# Substitutions at the interface between a nanobody and a DUF4157 protein

A tryptophan set in a β-strand is the most distinctive residue of this site on a DUF4157 domain-containing protein from the Terrabacteria group. The site also takes in loops and helices that mix tyrosines and aliphatic side chains with charged groups.

Target sequence: MQLRHVEKIAEDAGIGLKGIKIEIVRDAELIGKDLYGWADPKGNRILLYPDAFSSKENLVKTLGHERIHIYQTKTFGKPLAYEMLIEFEKGAYGSEDAWWEYFKRKGR

Starting nanobody (VHH) sequence: QLQLVESGGGLVQAGGSMRLSCAASGTDIIDDMGWHRQAPGKQRELVAKIDFDRTKYDDSVKGRFTISRDNTKNTVYLQMNSLKVEDTAVYYCAAHDIDSSRGYYWGQGTQVTVSS

The predicted pose of the binder on its target:
């Protein structure tokens, strides 16, 4: 999957990437490891691991999930306790279905 | 830097049980933790994964294996019941450090051997 295609998929899902770099980690040893994405708010980037590309649904949900983490960390700081981490993950996981539903309606 | 130390592996008879532990050190907060395994001649594959409240299991171990974590110790456990010969593998702990730009870390692995 090329970066231009990832950016188009994010656009179709309503995921704003202005000022955010997408880095595709092309390490074949990570295939099948159930690793999807990682947010780096300090570097304004999202890393995508190979398993994020296993389906469009996984890619859209991963992009949206990590985008929420960038917002959360820039707004509230990084989690310093598990209670804060739990709330961040609830927000990010809670967004995934909405990103995917919007993509399906628009990206047809 | 995040370090992972597995323990609990060894030899067990088919039908038996074993508990693996993985202690994480070098960071305050661990995101995802999980177990992977690699049988001889095969690729490393996911066995079980846990974040703070969500679990995921490979279909081959559902109902037999249980993953859990203790956040006060940054430790993840794998309880393996009804073990089968095909569960024989090196079991690796993996964890995702929320502060690391690398993404994830692996332990050294612990051998689990299930005899018939």
């Amino acid at each position: 999957m090329q970066l231009r295609h990832v950016e188009k998929i994010a656009e179709d899902a309503g995921i704003g990437l202005k000022g955010i770099k997408i880095e595709i980690v092309r390490d074949a040893e990570l295939i099948g490891k159930d690793l999807y994405g990682w947010a780096d708010p300090k570097g304004n980037r999202i890393l995508l691991y190979p398993d994020a590309f296993s389906s469009k649904e996984n890619l859209v949900k991963t992009l949206g999930h990590e985008r929420i983490h960038i917002y959360q960390t820039k707004t509230f700081g990084k989690p310093l306790a598990y209670e804060m981490l739990i709330e961040f993950e609830k927000g990010a996981y809670g967004s995934e279905d909405a990103w995917w539903e919007y993509f399906k309606r628009k990206g047809r | 830097q995040l370090q992972l130390v597995e323990s609990g592996g060894g030899l067990v008879q088919a039908g038996g049980s074993m508990r693996l532990s993985c202690a994480a050190s070098g960071t305050d907060i661990i995101d995802d933790m999980g177990w992977h395994r690699q049988a001889p001649g095969k690729q490393r594959e996911l066995v079980a994964k846990i974040d703070f409240d969500r679990t995921k299991y490979d279909d081959s171990v559902k109902g037999r294996f249980t993953i859990s974590r203790d956040n006060t110790k940054n430790t993840v456990y794998l309880q393996m019941n009804s073990l089968k010969v095909e569960d024989t593998a090196v079991y690796y702990c993996a964890a995702h450090d929320i502060d690391s730009s690398r993404g994830y870390y692996w332990g050294q692995g612990t051998q689990v051997t299930v005899s018939s």

All structures and effects on binding described here are computed, and none is measured. Residues are numbered sequentially along each chain, without an antibody numbering scheme. Every substitution is in the binder, and each step is made from, and compared with, the best design so far.

## F52Y/S101D

With F52Y in CDR2 and S101D in CDR3, the modelled interaction gets much stronger. The starting design cannot be placed reliably on the target, so there are no earlier contacts to compare. Y52 now lies against the target's helical residues I86, E89, K90 and Y93, while D101 meets target W38 and forms a salt bridge with R45. An aromatic ring on a helix face and a complementary charge pair are both plausible anchors, though this step does not separate them. Both substitutions are carried forward.

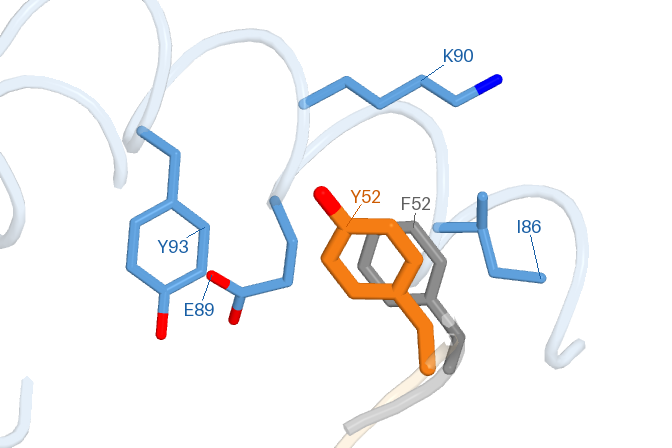
F52Y beside target I86, E89, K90 and Y93, with the old side chain gray, the new one orange and target residues blue. Each close-up shows one of several predicted models, with close polar atoms joined by dashes; the text goes by what most predictions agree on, which may be fewer bonds.

## D31V

D31V, in CDR1, is expected to enhance affinity and is kept. The aspartate sits close to target E89, pairing two negative charges, whereas valine only brushes L85 and E89. With so little new contact, relief of repulsion is the likelier explanation.

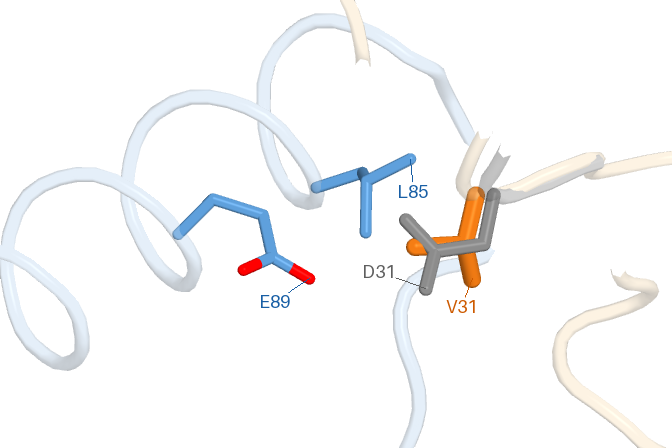
D31V with target L85 and E89.

## G103P

Computed binding goes down sharply with G103P in CDR3. The glycine backbone hydrogen-bonds to target Y49. Proline touches target L30 and Y49 but loses that bond, and binder Y104 loses its bond to the backbone of target D34. Proline has no amide hydrogen and restricts the backbone, either of which could unsettle this loop.

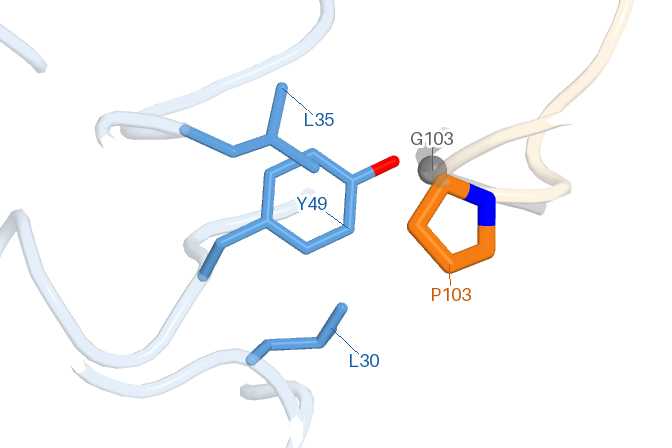
G103P with target L30, L35 and Y49.

## D51W/H96I

The D51W/H96I variant scores about level with the best design so far and is not adopted. In CDR2, tryptophan preserves the aspartate's contact and hydrogen bond with target Y93. In CDR3, isoleucine keeps the histidine's contact with target L35 but gives up W38. Around target Y82, binder R69 and K73 take over from I29, I30 and N71, so gains and losses may cancel.

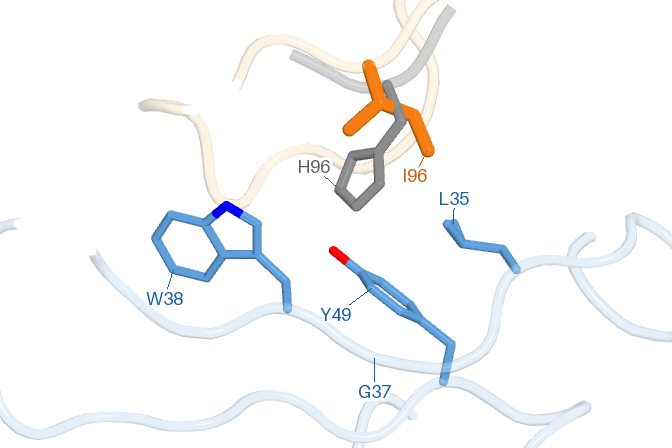
H96I with target L35, G37, W38 and Y49.

## I29L

I29L in CDR1 is computed to be favorable and is carried forward. Isoleucine already rests against target L80, A81, Y82 and L85, and leucine keeps these while also reaching P79. The two side chains are equal in size, so branching farther from the backbone appears to fit this largely hydrophobic patch better.

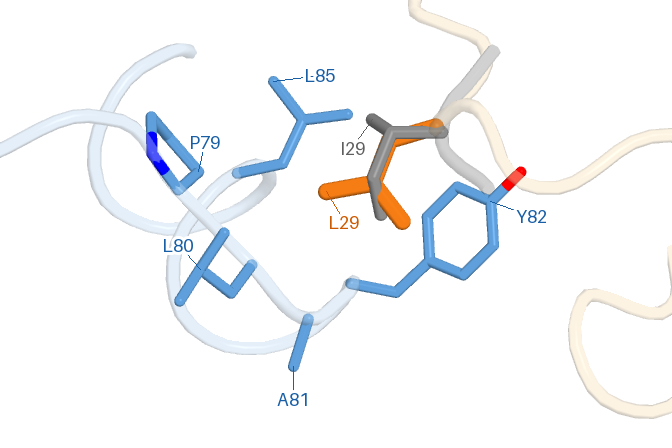
I29L with target P79, L80, A81, Y82 and L85.

## H96R/D101P

The CDR3 pair H96R/D101P weakens the modelled interaction. R96 stays on target L35 and trades contact with W38 for a hydrogen bond to the G37 backbone. P101 retains contact with target W38 and a backbone bond to Y49, but cannot form the salt bridge to R45. Binder G103 also loses its bond to target Y49. The missing charge pair is a plausible cause, although neither substitution is tested alone.

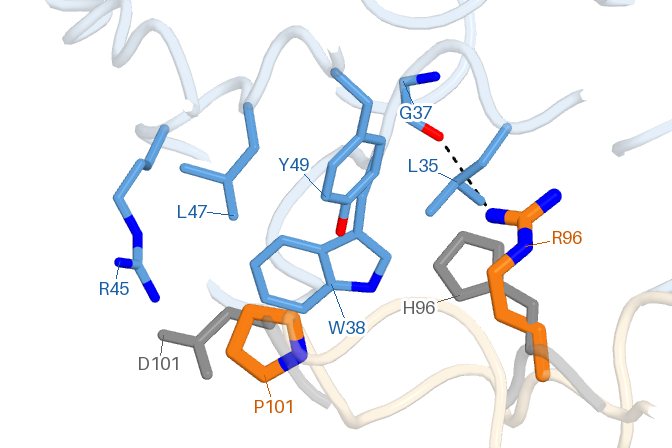
H96R/D101P with target L35, G37, W38, R45, L47 and Y49.

## D32I/D101S

D32I/D101S leaves computed binding essentially unchanged, and the pair is not kept. In CDR1, D32 has no persistent partner, and isoleucine only grazes target L35. S101 holds on to target W38 and Y49 but loses R45, while binder K49 gains contact with target D34. Either both substitutions matter little or their effects offset each other.

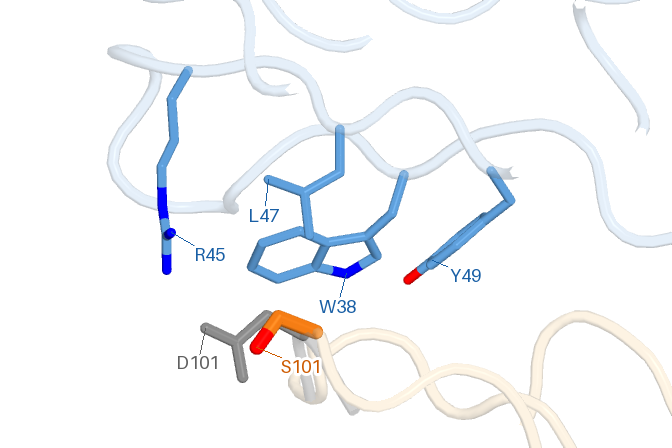
D101S with target W38, R45, L47 and Y49.

## D101S

Alone, D101S scores far below the best design so far. Serine again keeps the contact with target W38 and the backbone bond to Y49, which points to the lost R45 salt bridge as the main cost. The comparison also suggests that D32I compensates for a real loss in the preceding step: a neutral pair can conceal opposing effects.

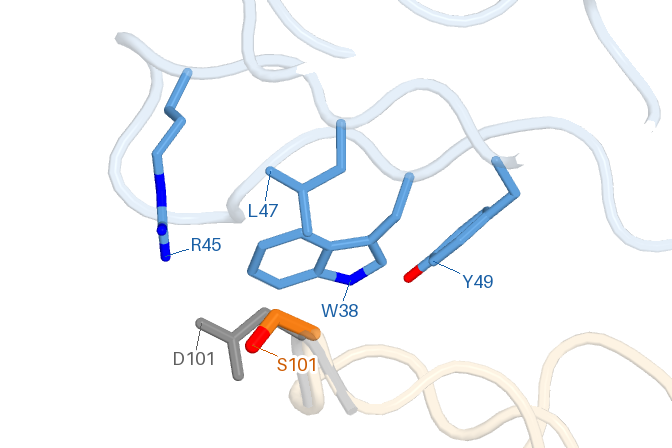
D101S with target W38, R45, L47 and Y49.

## K56N

K56N in CDR2 makes no clear difference to predicted affinity, so lysine stays. Its salt bridge to target D34 gives way to a hydrogen bond from asparagine, and binder S100 gains a backbone bond to target W38. A neutral polar partner for D34 seems adequate at this position.

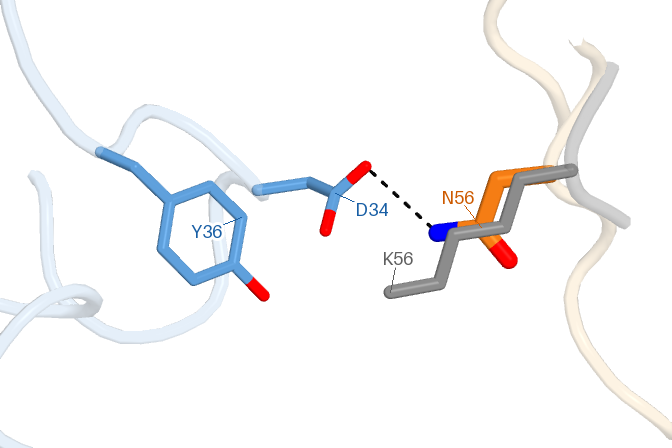
K56N with target D34 and Y36.

## D28I

The modelled interaction holds steady with D28I in CDR1, and the best design so far is unchanged. Aspartate and isoleucine both make only glancing contact with target Y82, consistent with a position at the rim of the interface.

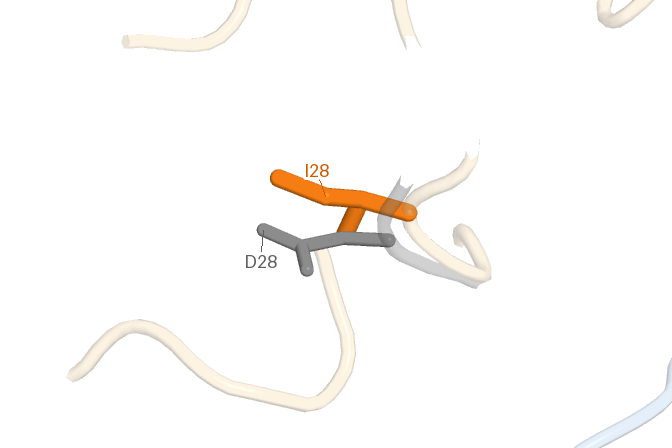
D28I, with no target residue near enough to be drawn.

## D51Y/K56Y

D51Y/K56Y is computed to be strongly unfavorable. Beforehand, D51 hydrogen-bonds to target Y93, despite lying near the like-charged E89, and K56 forms a salt bridge with target D34. The variant has no reliable binding geometry, so its contacts cannot be read. Two bulky rings may crowd CDR2, although tryptophan at position 51 is tolerated alongside H96I, which argues against bulk there as the sole cause.

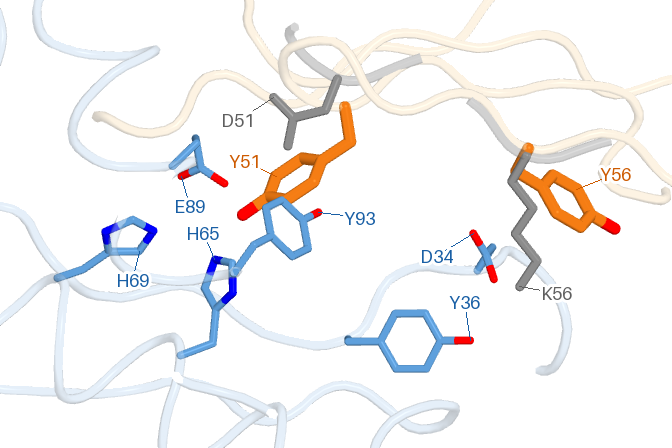
D51Y/K56Y laid onto the earlier design's pose, with target D34, Y36, H65, H69, E89 and Y93.

## G103M

G103M is expected to reduce affinity greatly. The glycine's backbone bond to target Y49 disappears, and methionine finds no lasting contact in return. Since methionine does have an amide hydrogen, the problem it shares with proline may be that the loop needs the small size or conformational freedom of glycine.

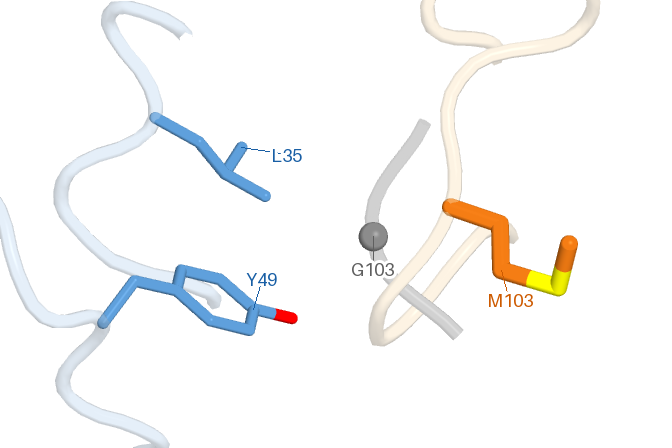
G103M with target L35 and Y49.

## R54Y

With R54Y in CDR2, computed binding falls steeply. Arginine lies against target Y93, whereas the tyrosine variant cannot be positioned with confidence. A long, flexible cation may suit that ring better than a second rigid aromatic does, but there are no new contacts to confirm this.

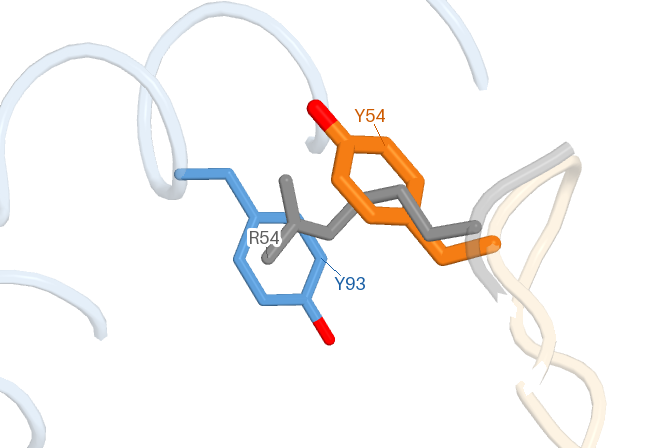
R54Y with target Y93.

## S100D

The CDR3 variant S100D scores below the best design so far. Both side chains merely skim target W38, and binder V31 loses contact with target E89. These small changes do not explain the result, though a further acid between binder D99 and D101 might strain the loop.

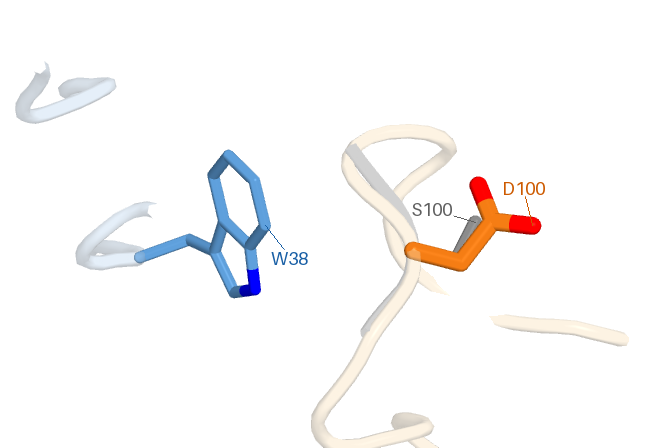
S100D with target W38.

## D28I/D32I

Computed binding goes up with D28I/D32I, and both substitutions are carried forward. Direct contacts remain marginal, with I28 near target Y82 and I32 newly near L35. Elsewhere, binder V31, K49 and D51 gain contact with target L85, D34 and E89, respectively, while binder Y104 loses its bond to the D34 backbone. Because D28I alone is neutral and D32I appears to offset D101S, position 32 is the likelier contributor, perhaps because removing an unpaired charge lets its neighbors settle closer.

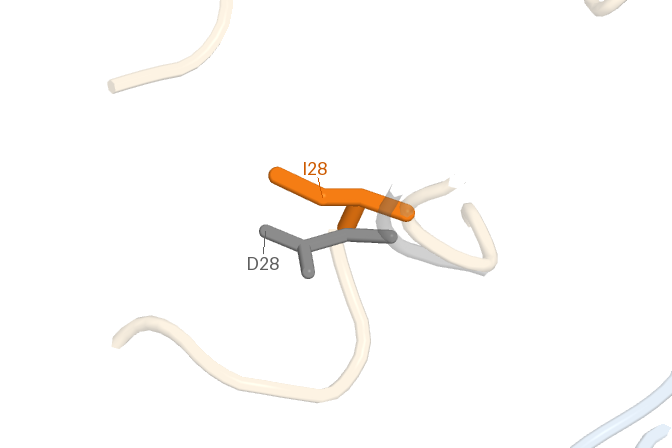
D28I, with no target residue within drawing distance.

## D97S/D101P

The modelled interaction gets weaker with D97S/D101P in CDR3. Position 97 has only slight contact with target W38 before and after. Proline gives up the aspartate's salt bridge to target R45 and its contact with L47, and binder G103 loses its bond to target Y49. Both variants containing D101P thus lose the same polar interactions, which implicates the proline without isolating it.

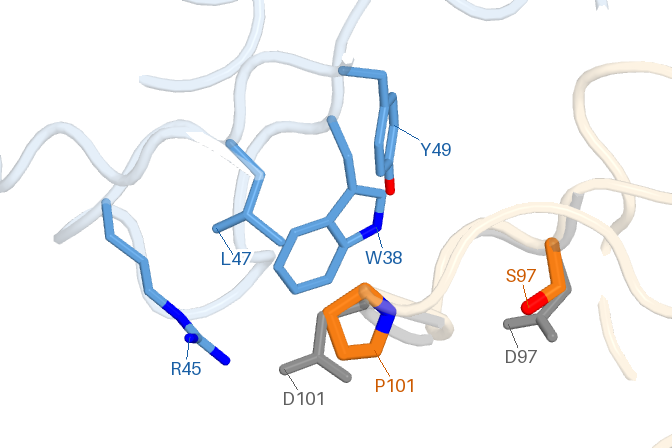
D97S/D101P with target W38, R45, L47 and Y49.

## R54G/G103R

A large drop in predicted affinity follows R54G/G103R. Glycine at position 54 loses the contact with target Y93. R103 reaches target V25, L30 and Y49 and forms a salt bridge with D27, but lacks the backbone bond to Y49. Either substitution could be responsible, and the added contacts evidently do not make up for what is lost.

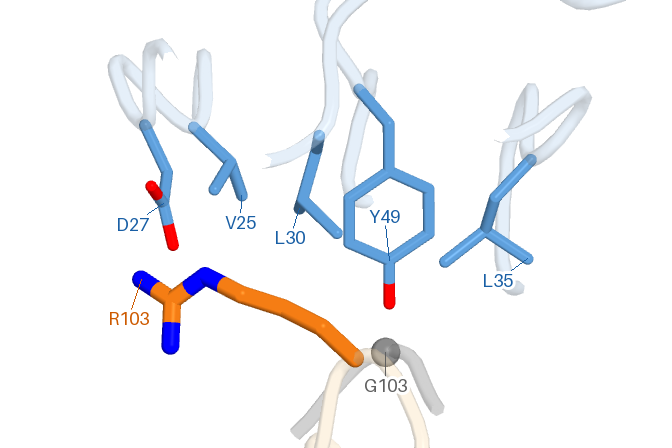
G103R with target V25, D27, L30, L35 and Y49.

## I98W/S100R

I98W/S100R, in CDR3, scores far below the best design so far. Tryptophan keeps the isoleucine's backbone bond to target W38 and its contacts with K78 and P79, adding P41 and F88. R100 gains a backbone bond to target W38. However, binder L29 loses target L80 and Y82, and binder I30 loses its backbone bond to Y82. The larger CDR3 side chains may make their contacts at the expense of CDR1.

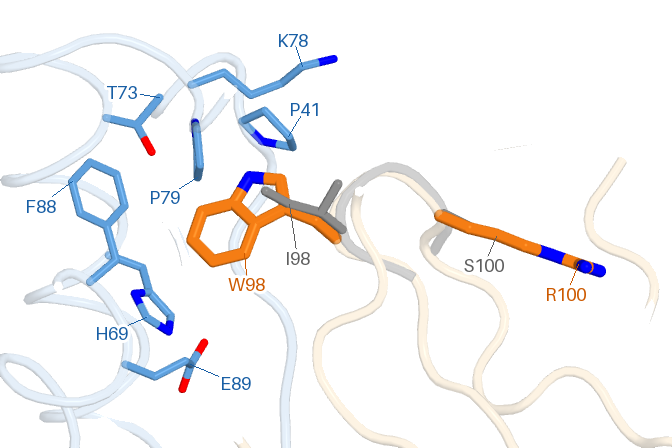
I98W/S100R with target P41, H69, T73, K78, P79, F88 and E89.

## I98E/D101L

I98E/D101L is computed to be highly unfavorable. E98 forms a salt bridge with target K78 but loses the P79 contact and the backbone bond to W38. L101 remains against target W38 while losing R45 and L47, and the bond from binder G103 to target Y49 also goes. A new charge pair seems a poor replacement for these interactions, although the share of each substitution is unresolved.

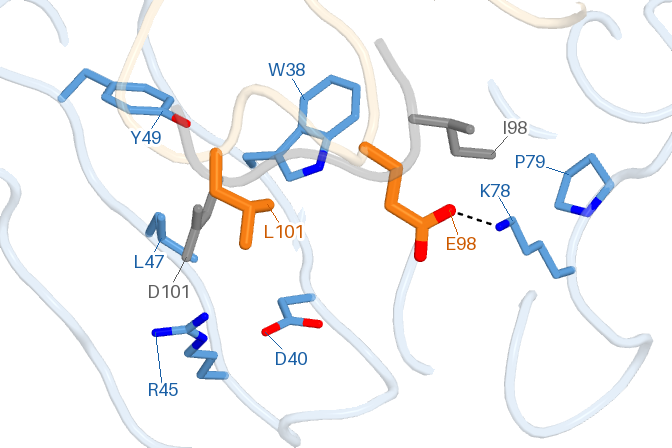
I98E/D101L with target W38, D40, R45, L47, Y49, K78 and P79.

## D28I/I29L/D31V/D32I/F52Y/S101D

The best design overall carries these six substitutions. It scores far above the starting nanobody, and its interface is predicted with confidence.

Final sequence: QLQLVESGGGLVQAGGSMRLSCAASGTILIVIMGWHRQAPGKQRELVAKIDYDRTKYDDSVKGRFTISRDNTKNTVYLQMNSLKVEDTAVYYCAAHDIDSDRGYYWGQGTQVTVSS

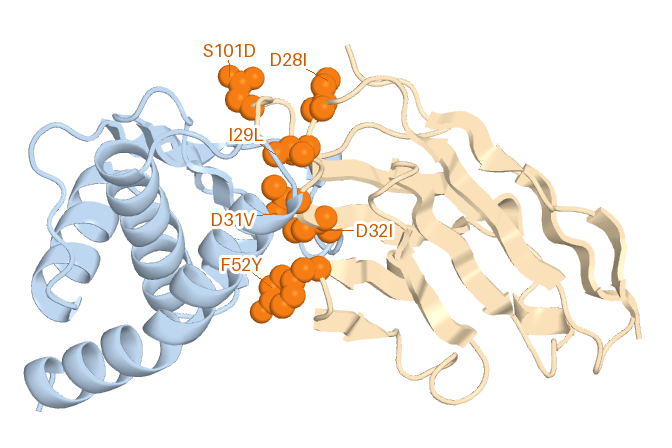
The whole final complex, with the target pale blue, the binder pale orange and side chains that differ from the start as orange spheres.

The predictions favor a binder that engages this target with all three CDRs. In CDR1, they prefer leucine at position 29 against the target patch from P79 to L85, and an uncharged residue such as valine at 31 near target E89. Isoleucine at 32 probably helps, while position 28 appears permissive. In CDR2, the favored design sets Y52 against the target helix and R54 against its Y93. Binder K49 and K56 pair with target D34, although asparagine serves about as well at 56.

In CDR3, the clearest predicted preferences are aspartate at 101, opposite target R45, and glycine at 103, whose backbone bonds to target Y49. Isoleucine at 98 is the safest choice beside target K78 and P79, though its alternatives appear only in pairs. The predictions disfavor an acid at 31 or 100, tyrosine at 54 or at both 51 and 56, and every side chain tried at 103. In general, they weigh against new contacts that come at the cost of the R45 salt bridge or the backbone hydrogen bonds of binder I30, I98 and G103.